# Shaping a minibinder for cyclopropane-fatty-acyl-phospholipid synthase

Our target is cyclopropane-fatty-acyl-phospholipid synthase from Pseudomonadota, possibly a single domain of it: MFEHVGRPYFEAYFRKIGELLERDGVVLLHTIGRSGPPSVTNAWITKYIFPGGYIPALSEMTAAIEKAGLLINDVEILRFHYADTLKAWAERFAKHRAQFVESKGETFCRMWEIYLGMCEAAFRSSDLVVYQVQLSKAKDVVPGTRDYLYR

We start from this 73-residue minibinder: SKEELLRVIAQVRRKFRNAPELADEALERSPDAWLDVVLNLQSQAVVVQRNPETGRPRAIILDGRGREIAVRN

Let's walk around the site. The binder's first strand pairs with the target strand running from V26 to H30. Its second and third helices cover an aromatic patch formed by target W89, F93, F100 and W112, while its first helix lies against the target's tail near Y148.

Each variant makes a few swaps in the best design so far, which we call the baseline. All structures and outcomes here are model predictions, untested by experiment.

## Variant 1

With F16→M/A19→L/P31→M, predicted binding is essentially unchanged. Binder M16 adds contacts with target L29 and Q132. Binder L19 reaches target Y82 and T85 but gives up a backbone hydrogen bond to W89, and position 31 keeps its partners. Touching more of the target brings no clear benefit, so we keep the starting design.

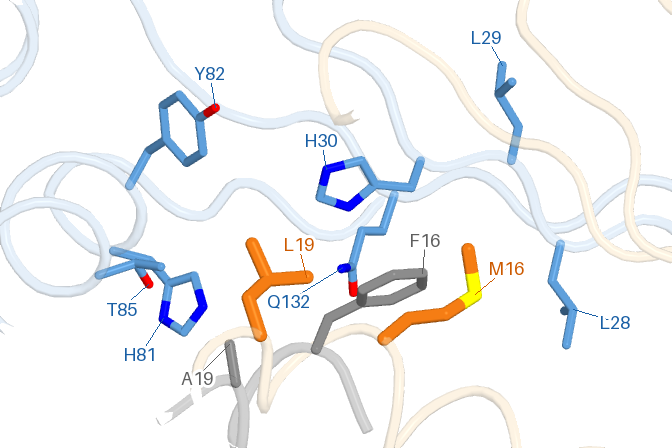
F16→M/A19→L near target H30, Y82 and T85, with old side chains gray, new ones orange and target residues blue. Throughout, dashed lines are the polar contacts of just the one model drawn; a bond that most other predictions lack is treated as absent in the text.

## Variant 2

F16→L/W34→F is predicted to strengthen binding. Both side chains shrink: binder L16 keeps target H30 but leaves L28, and binder F34 keeps target W89, F93 and F100 but leaves W112. Smaller hydrophobic groups may fit more comfortably, though the contacts alone don't explain the gain. Both swaps enter the baseline.

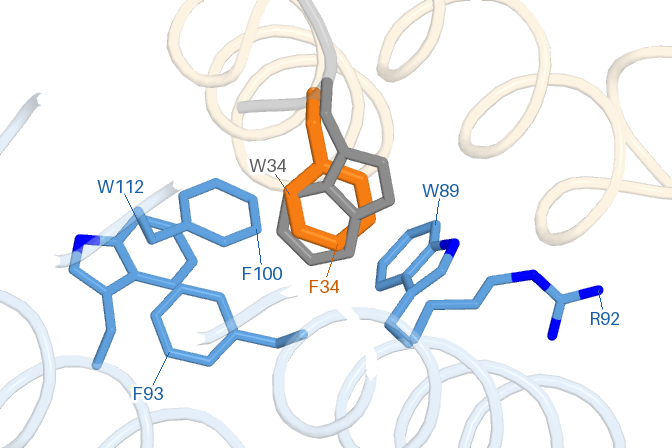
W34→F among target W89, F93, F100 and W112.

## Variant 3

I9→M/P31→T/S43→P comes out behind in the prediction. Binder M9 trades target L28 for Q134 and Y148, and binder T31 gains a hydrogen bond to target S103. Proline at 43, however, loses serine's hydrogen bond to target T31, and nearby binder L41 loses its backbone bond to target H30. Proline may be disturbing the start of the strand. The baseline stands.

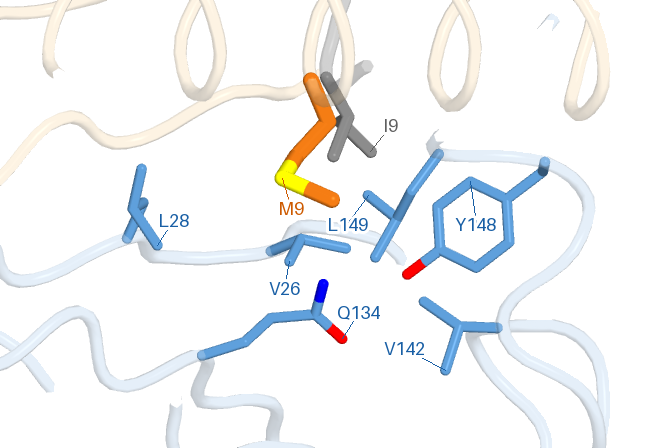
I9→M beside target V26, L28, Q134 and Y148.

## Variant 4

K2→R/V37→L leaves predicted binding about the same. Lysine hydrogen-bonds to the backbone of target D140 and V141, whereas arginine only grazes that loop here. Leucine at 37 turns a glancing contact with target W89 into a closer one. These effects may cancel or simply be small, and we keep neither swap.

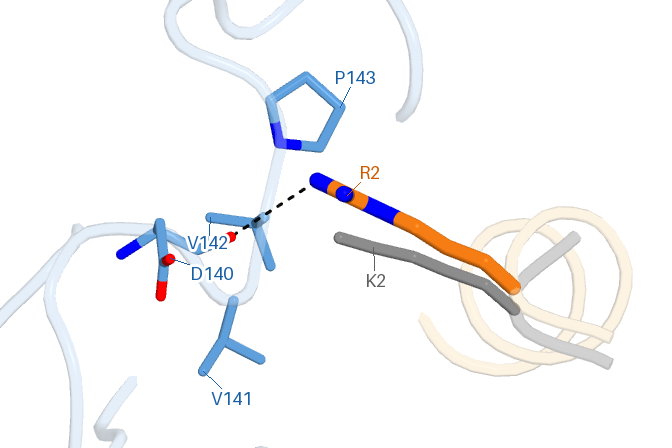
K2→R beside target D140, V141, V142 and P143.

## Variant 5

Q49→E/G66→A is predicted to weaken binding sharply. Binder Q49 hydrogen-bonds to the backbone of target L20 and E22, and binder G66 bonds through its backbone to target K16. Neither replacement holds a lasting contact, and hydrogen bonds elsewhere disappear too. Glutamate lacks glutamine's donor group, and alanine restricts a loop more than glycine does, so either could be responsible. We drop both.

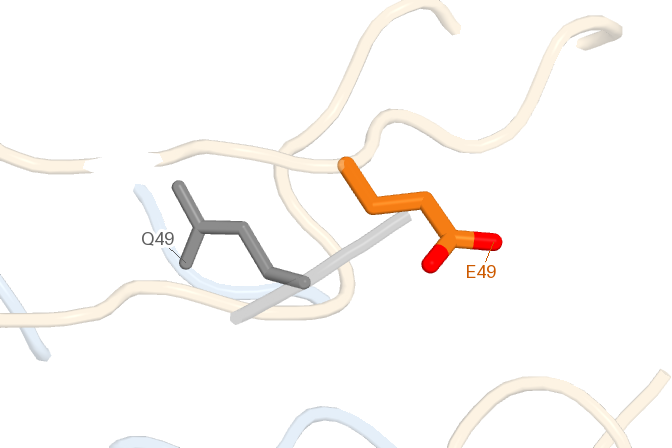
Q49→E, with the old binder overlaid on the new pose and no target residue near enough to draw.

## Variant 6

For L6→I/Q42→N/V47→K, predicted binding is reduced. Binder Q42 touches target F50 and hydrogen-bonds to Y115 and the I32 backbone. Asparagine, perhaps too short, merely rests against I32. Meanwhile binder I6 loses target V142, and binder K47 bonds to the target L20 backbone but brings a charge beside hydrophobic L21 and V27. Any of these could contribute, and none is kept.

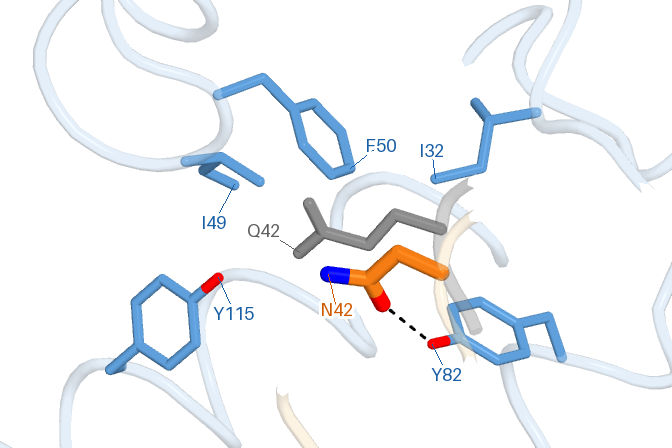
Q42→N near target I32, F50 and Y115.

## Variant 7

P20→V/L35→I comes out ahead in the prediction. Valine sits against target T85 and A88, as proline does. Isoleucine keeps target F100, F108 and W112 and adds K104. Binder A23 and P31 also pick up target W89 and S103, respectively, suggesting that the two helices settle more closely onto this surface. We carry both swaps forward.

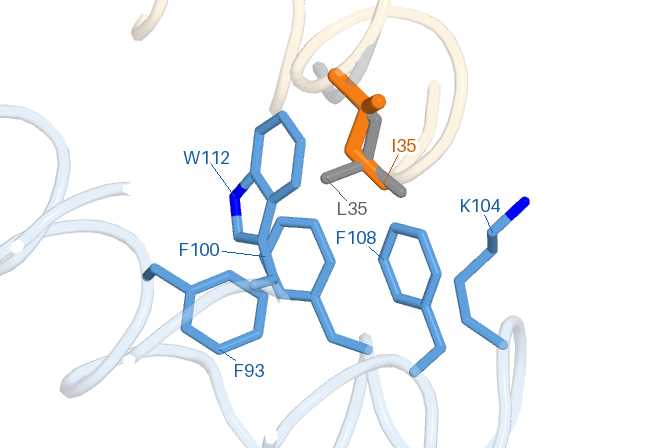
L35→I among target F100, K104, F108 and W112.

## Variant 8

A10→W/L39→I makes little difference to predicted binding. Tryptophan keeps alanine's contact with target L149, bonds to its backbone and reaches R151. Isoleucine meets target W112 just as leucine does. Extra bulk at the target's tail seems to offer little, and the baseline stays.

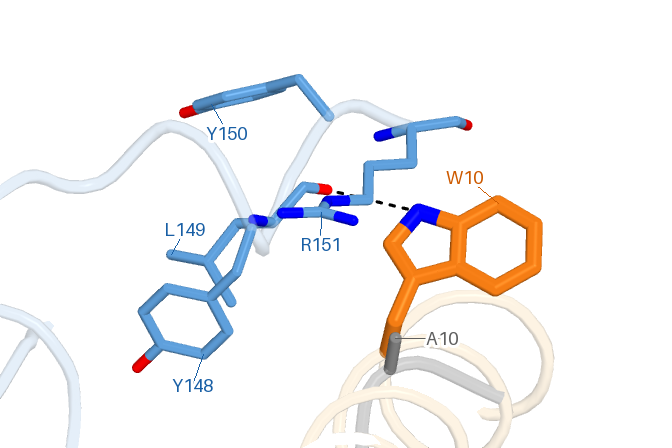
A10→W beside target Y148, L149, Y150 and R151.

## Variant 9

I9→A/R67→N/E68→I comes out roughly level in the prediction. Alanine gives up isoleucine's contacts with target V26, L28 and Y148, while binder positions 67 and 68 have no stable partner before or after. So position 9 appears more dispensable than its contacts suggest. We leave the baseline alone.

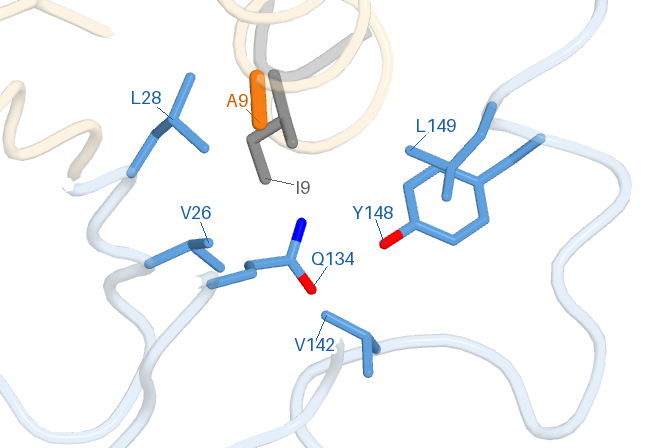
I9→A near target V26, L28 and Y148.

## Variant 10

L39→D/I60→G is predicted to weaken binding. Leucine lies against target W112, but aspartate hardly reaches it, and a carboxylate is a poor match for an aromatic face. Binder I60 only brushes target L20, yet replacing it with glycine could loosen the binder's second strand. We can't separate the two explanations, and we discard both swaps.

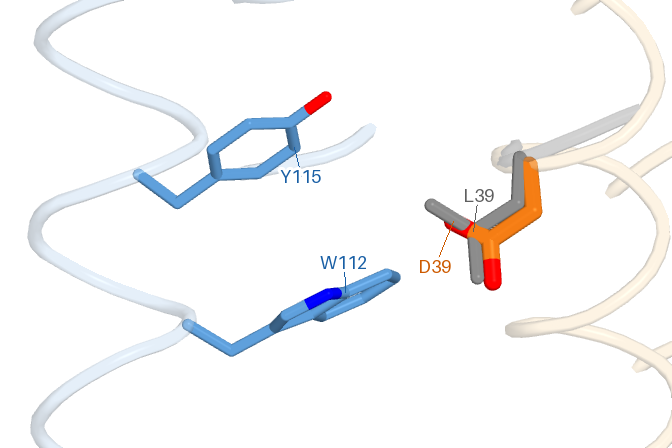
L39→D beside target W112 and Y115.

## Variant 11

With R17→K/A45→R, predicted binding is reduced. Lysine preserves the salt bridge to target E76 and adds L78 and Q132. Binder A45 sits lightly among target Y13, I17 and the paired strand; arginine there presses against Y13, and binder L41 loses its hold on target H30. Crowding at position 45 is a plausible cause. The baseline is retained.

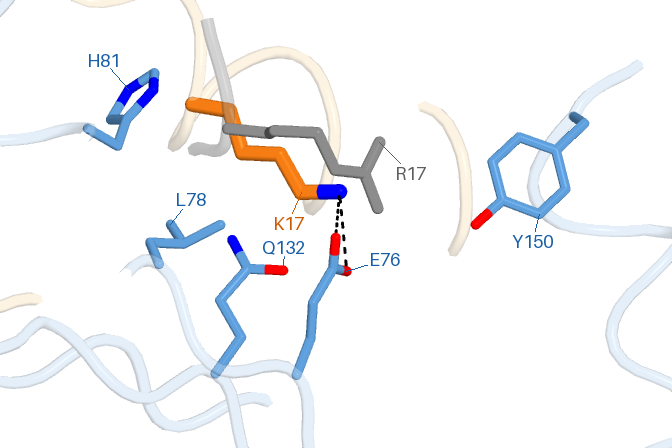
R17→K near target E76, L78, H81 and Q132.

## Variant 12

V47→Y/I60→W falls behind in the prediction. Where valine touches target V27, tyrosine also reaches I17, L20 and L21. Tryptophan finds no stable partner, and binder F34 loses target F93. The contacts don't clearly explain the result, though the rings may be too bulky for these strands. Neither swap stays.

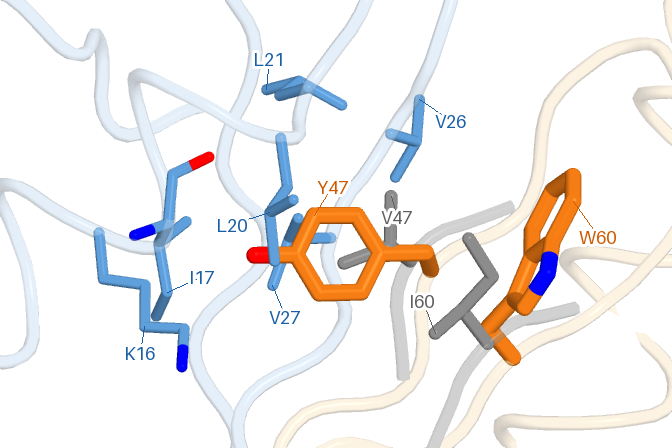
V47→Y/I60→W near target I17, L20, L21 and V27.

## Variant 13

After R14→K/E68→S, predicted binding is about unchanged. Lysine loses arginine's hydrogen bond to the backbone of target R151, and binder position 68 remains disengaged. That bond at the tip of the tail seems to matter little. We continue from the same baseline.

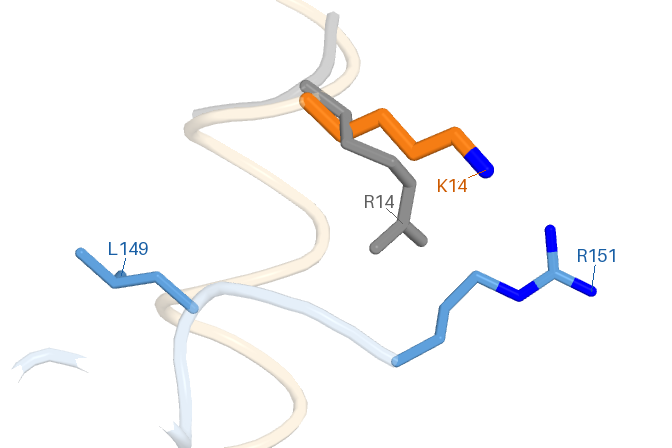
R14→K beside target L149 and R151.

## Variant 14

E4→D/L39→M/Q42→H improves predicted binding. Methionine keeps target W112 and extends to I49 and F50. Histidine preserves glutamine's hydrogen bonds to target I32 and Y115 while also nestling against Y115. Binder position 4 has no lasting contact either way, so fuller packing in this aromatic corner is the likely reason, though no swap is isolated. All three join the baseline.

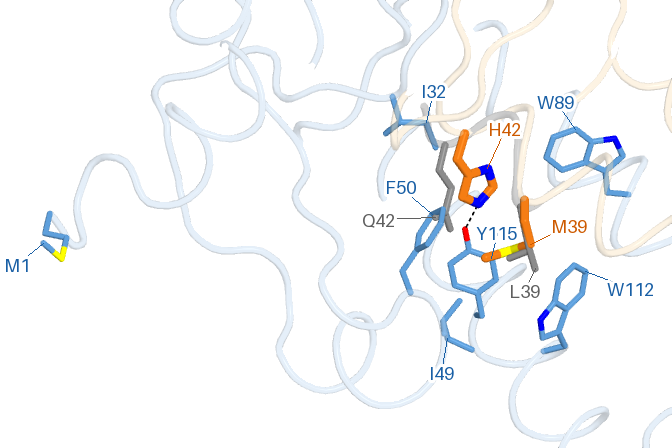
L39→M/Q42→H among target I32, I49, F50, W112 and Y115.

## Variant 15

A10→R/I60→V is predicted to leave binding much as it is. Arginine adds a hydrogen bond to the target Y148 backbone and a contact with R151, while valine loses isoleucine's contact with target L20. As with tryptophan, enlarging binder position 10 shows no net benefit, and we adopt neither swap.

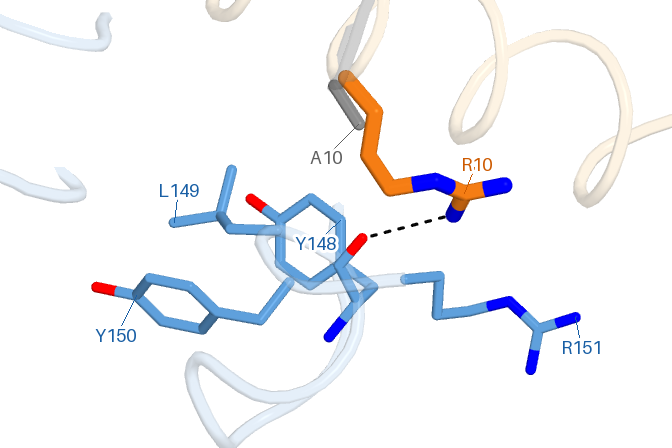
A10→R beside target Y148, L149 and R151.

## Variant 16

K2→R/H42→R/S43→M roughly ties with the baseline in the prediction. Binder R42 loses target Y115 but keeps F50 and the backbone bond to I32. Binder M43 exchanges a hydrogen bond to target T31 for contacts with F10 and Y13, and binder R2 adds a bond to target V141. Gains may offset losses, so the baseline holds.

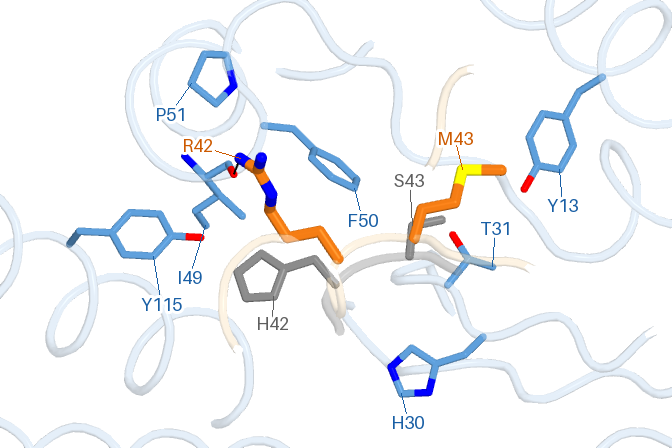
H42→R/S43→M near target Y13, T31, F50 and Y115.

## Variant 17

With L6→I/R17→Y, predicted binding hardly moves. Isoleucine keeps all of leucine's partners this time. Tyrosine lies against target L78 and H81 but gives up the salt bridge to E76, which suggests that this charge pair is replaceable. We take neither swap forward.

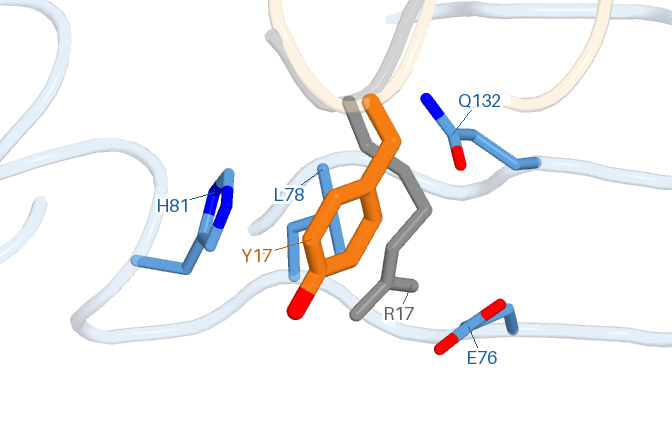
R17→Y near target E76, L78 and H81.

## Variant 18

L27→Q/V48→K is predicted to weaken binding. Glutamine gains a hydrogen bond to target Q99 but loses R92 and puts a polar group against F100. Lysine keeps the backbone pairing with target V26, although it generally favors strands less than valine. Losing either hydrophobic side chain could explain the drop, and we set both swaps aside.

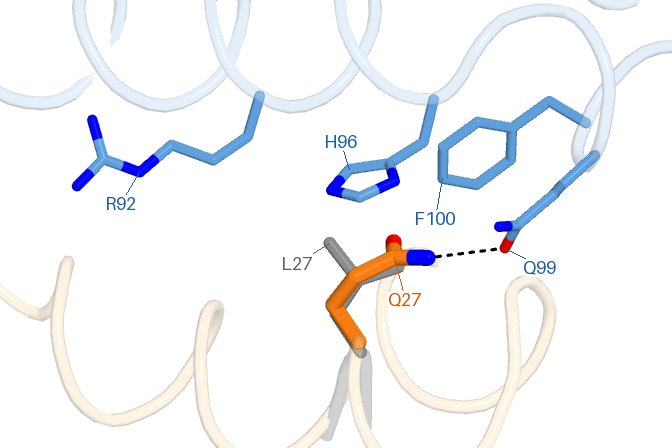
L27→Q among target R92, H96, Q99 and F100.

## What this target wants

The best design is variant 14, which carries E4→D/F16→L/P20→V/W34→F/L35→I/L39→M/Q42→H. It comes out far ahead of the start in the prediction, with a confidently modelled interface.

Here is its sequence: SKEDLLRVIAQVRRKLRNAVELADEALERSPDAFIDVVMNLHSQAVVVQRNPETGRPRAIILDGRGREIAVRN

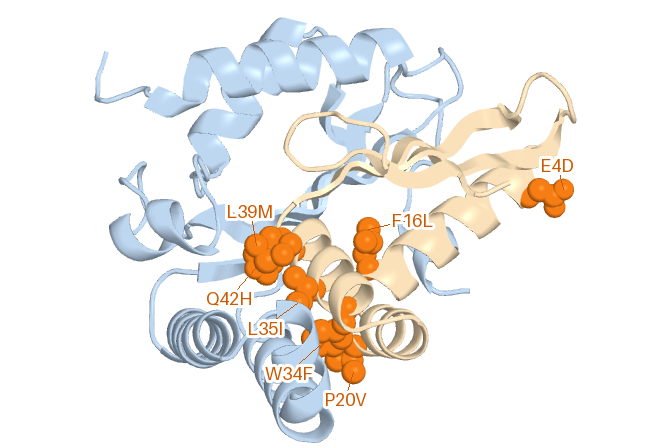
The final complex, with the target pale blue, the binder pale orange and side chains that differ from the start as orange spheres.

So what do the predictions favor? First, an undisturbed strand, with binder positions 42, 44, 46 and 48 bonding backbone to backbone with target I32, H30, L28 and V26. The favored design keeps small A45 and V47, a hydrogen-bond donor in Q49, and glycine in the loop at 66. The backbone bond from binder L41 to target H30 is worth watching, since several variants that fall behind lose it.

Second, the predictions favor well-fitted hydrophobic side chains on and around the aromatic patch: binder V20, L27, F34, I35 and M39, with H42 reaching target F50 and Y115 and binder L16 against target H30. The first helix appears more forgiving at positions 2, 9, 10, 14 and 17.

They argue against charged or polar replacements at binder positions 27, 39, 47 and 48, large residues at 45 and 47, a shortened side chain at 42, proline or glycine in the strands, and especially Q49→E/G66→A. Because the swaps come in groups, each of these preferences remains an inference.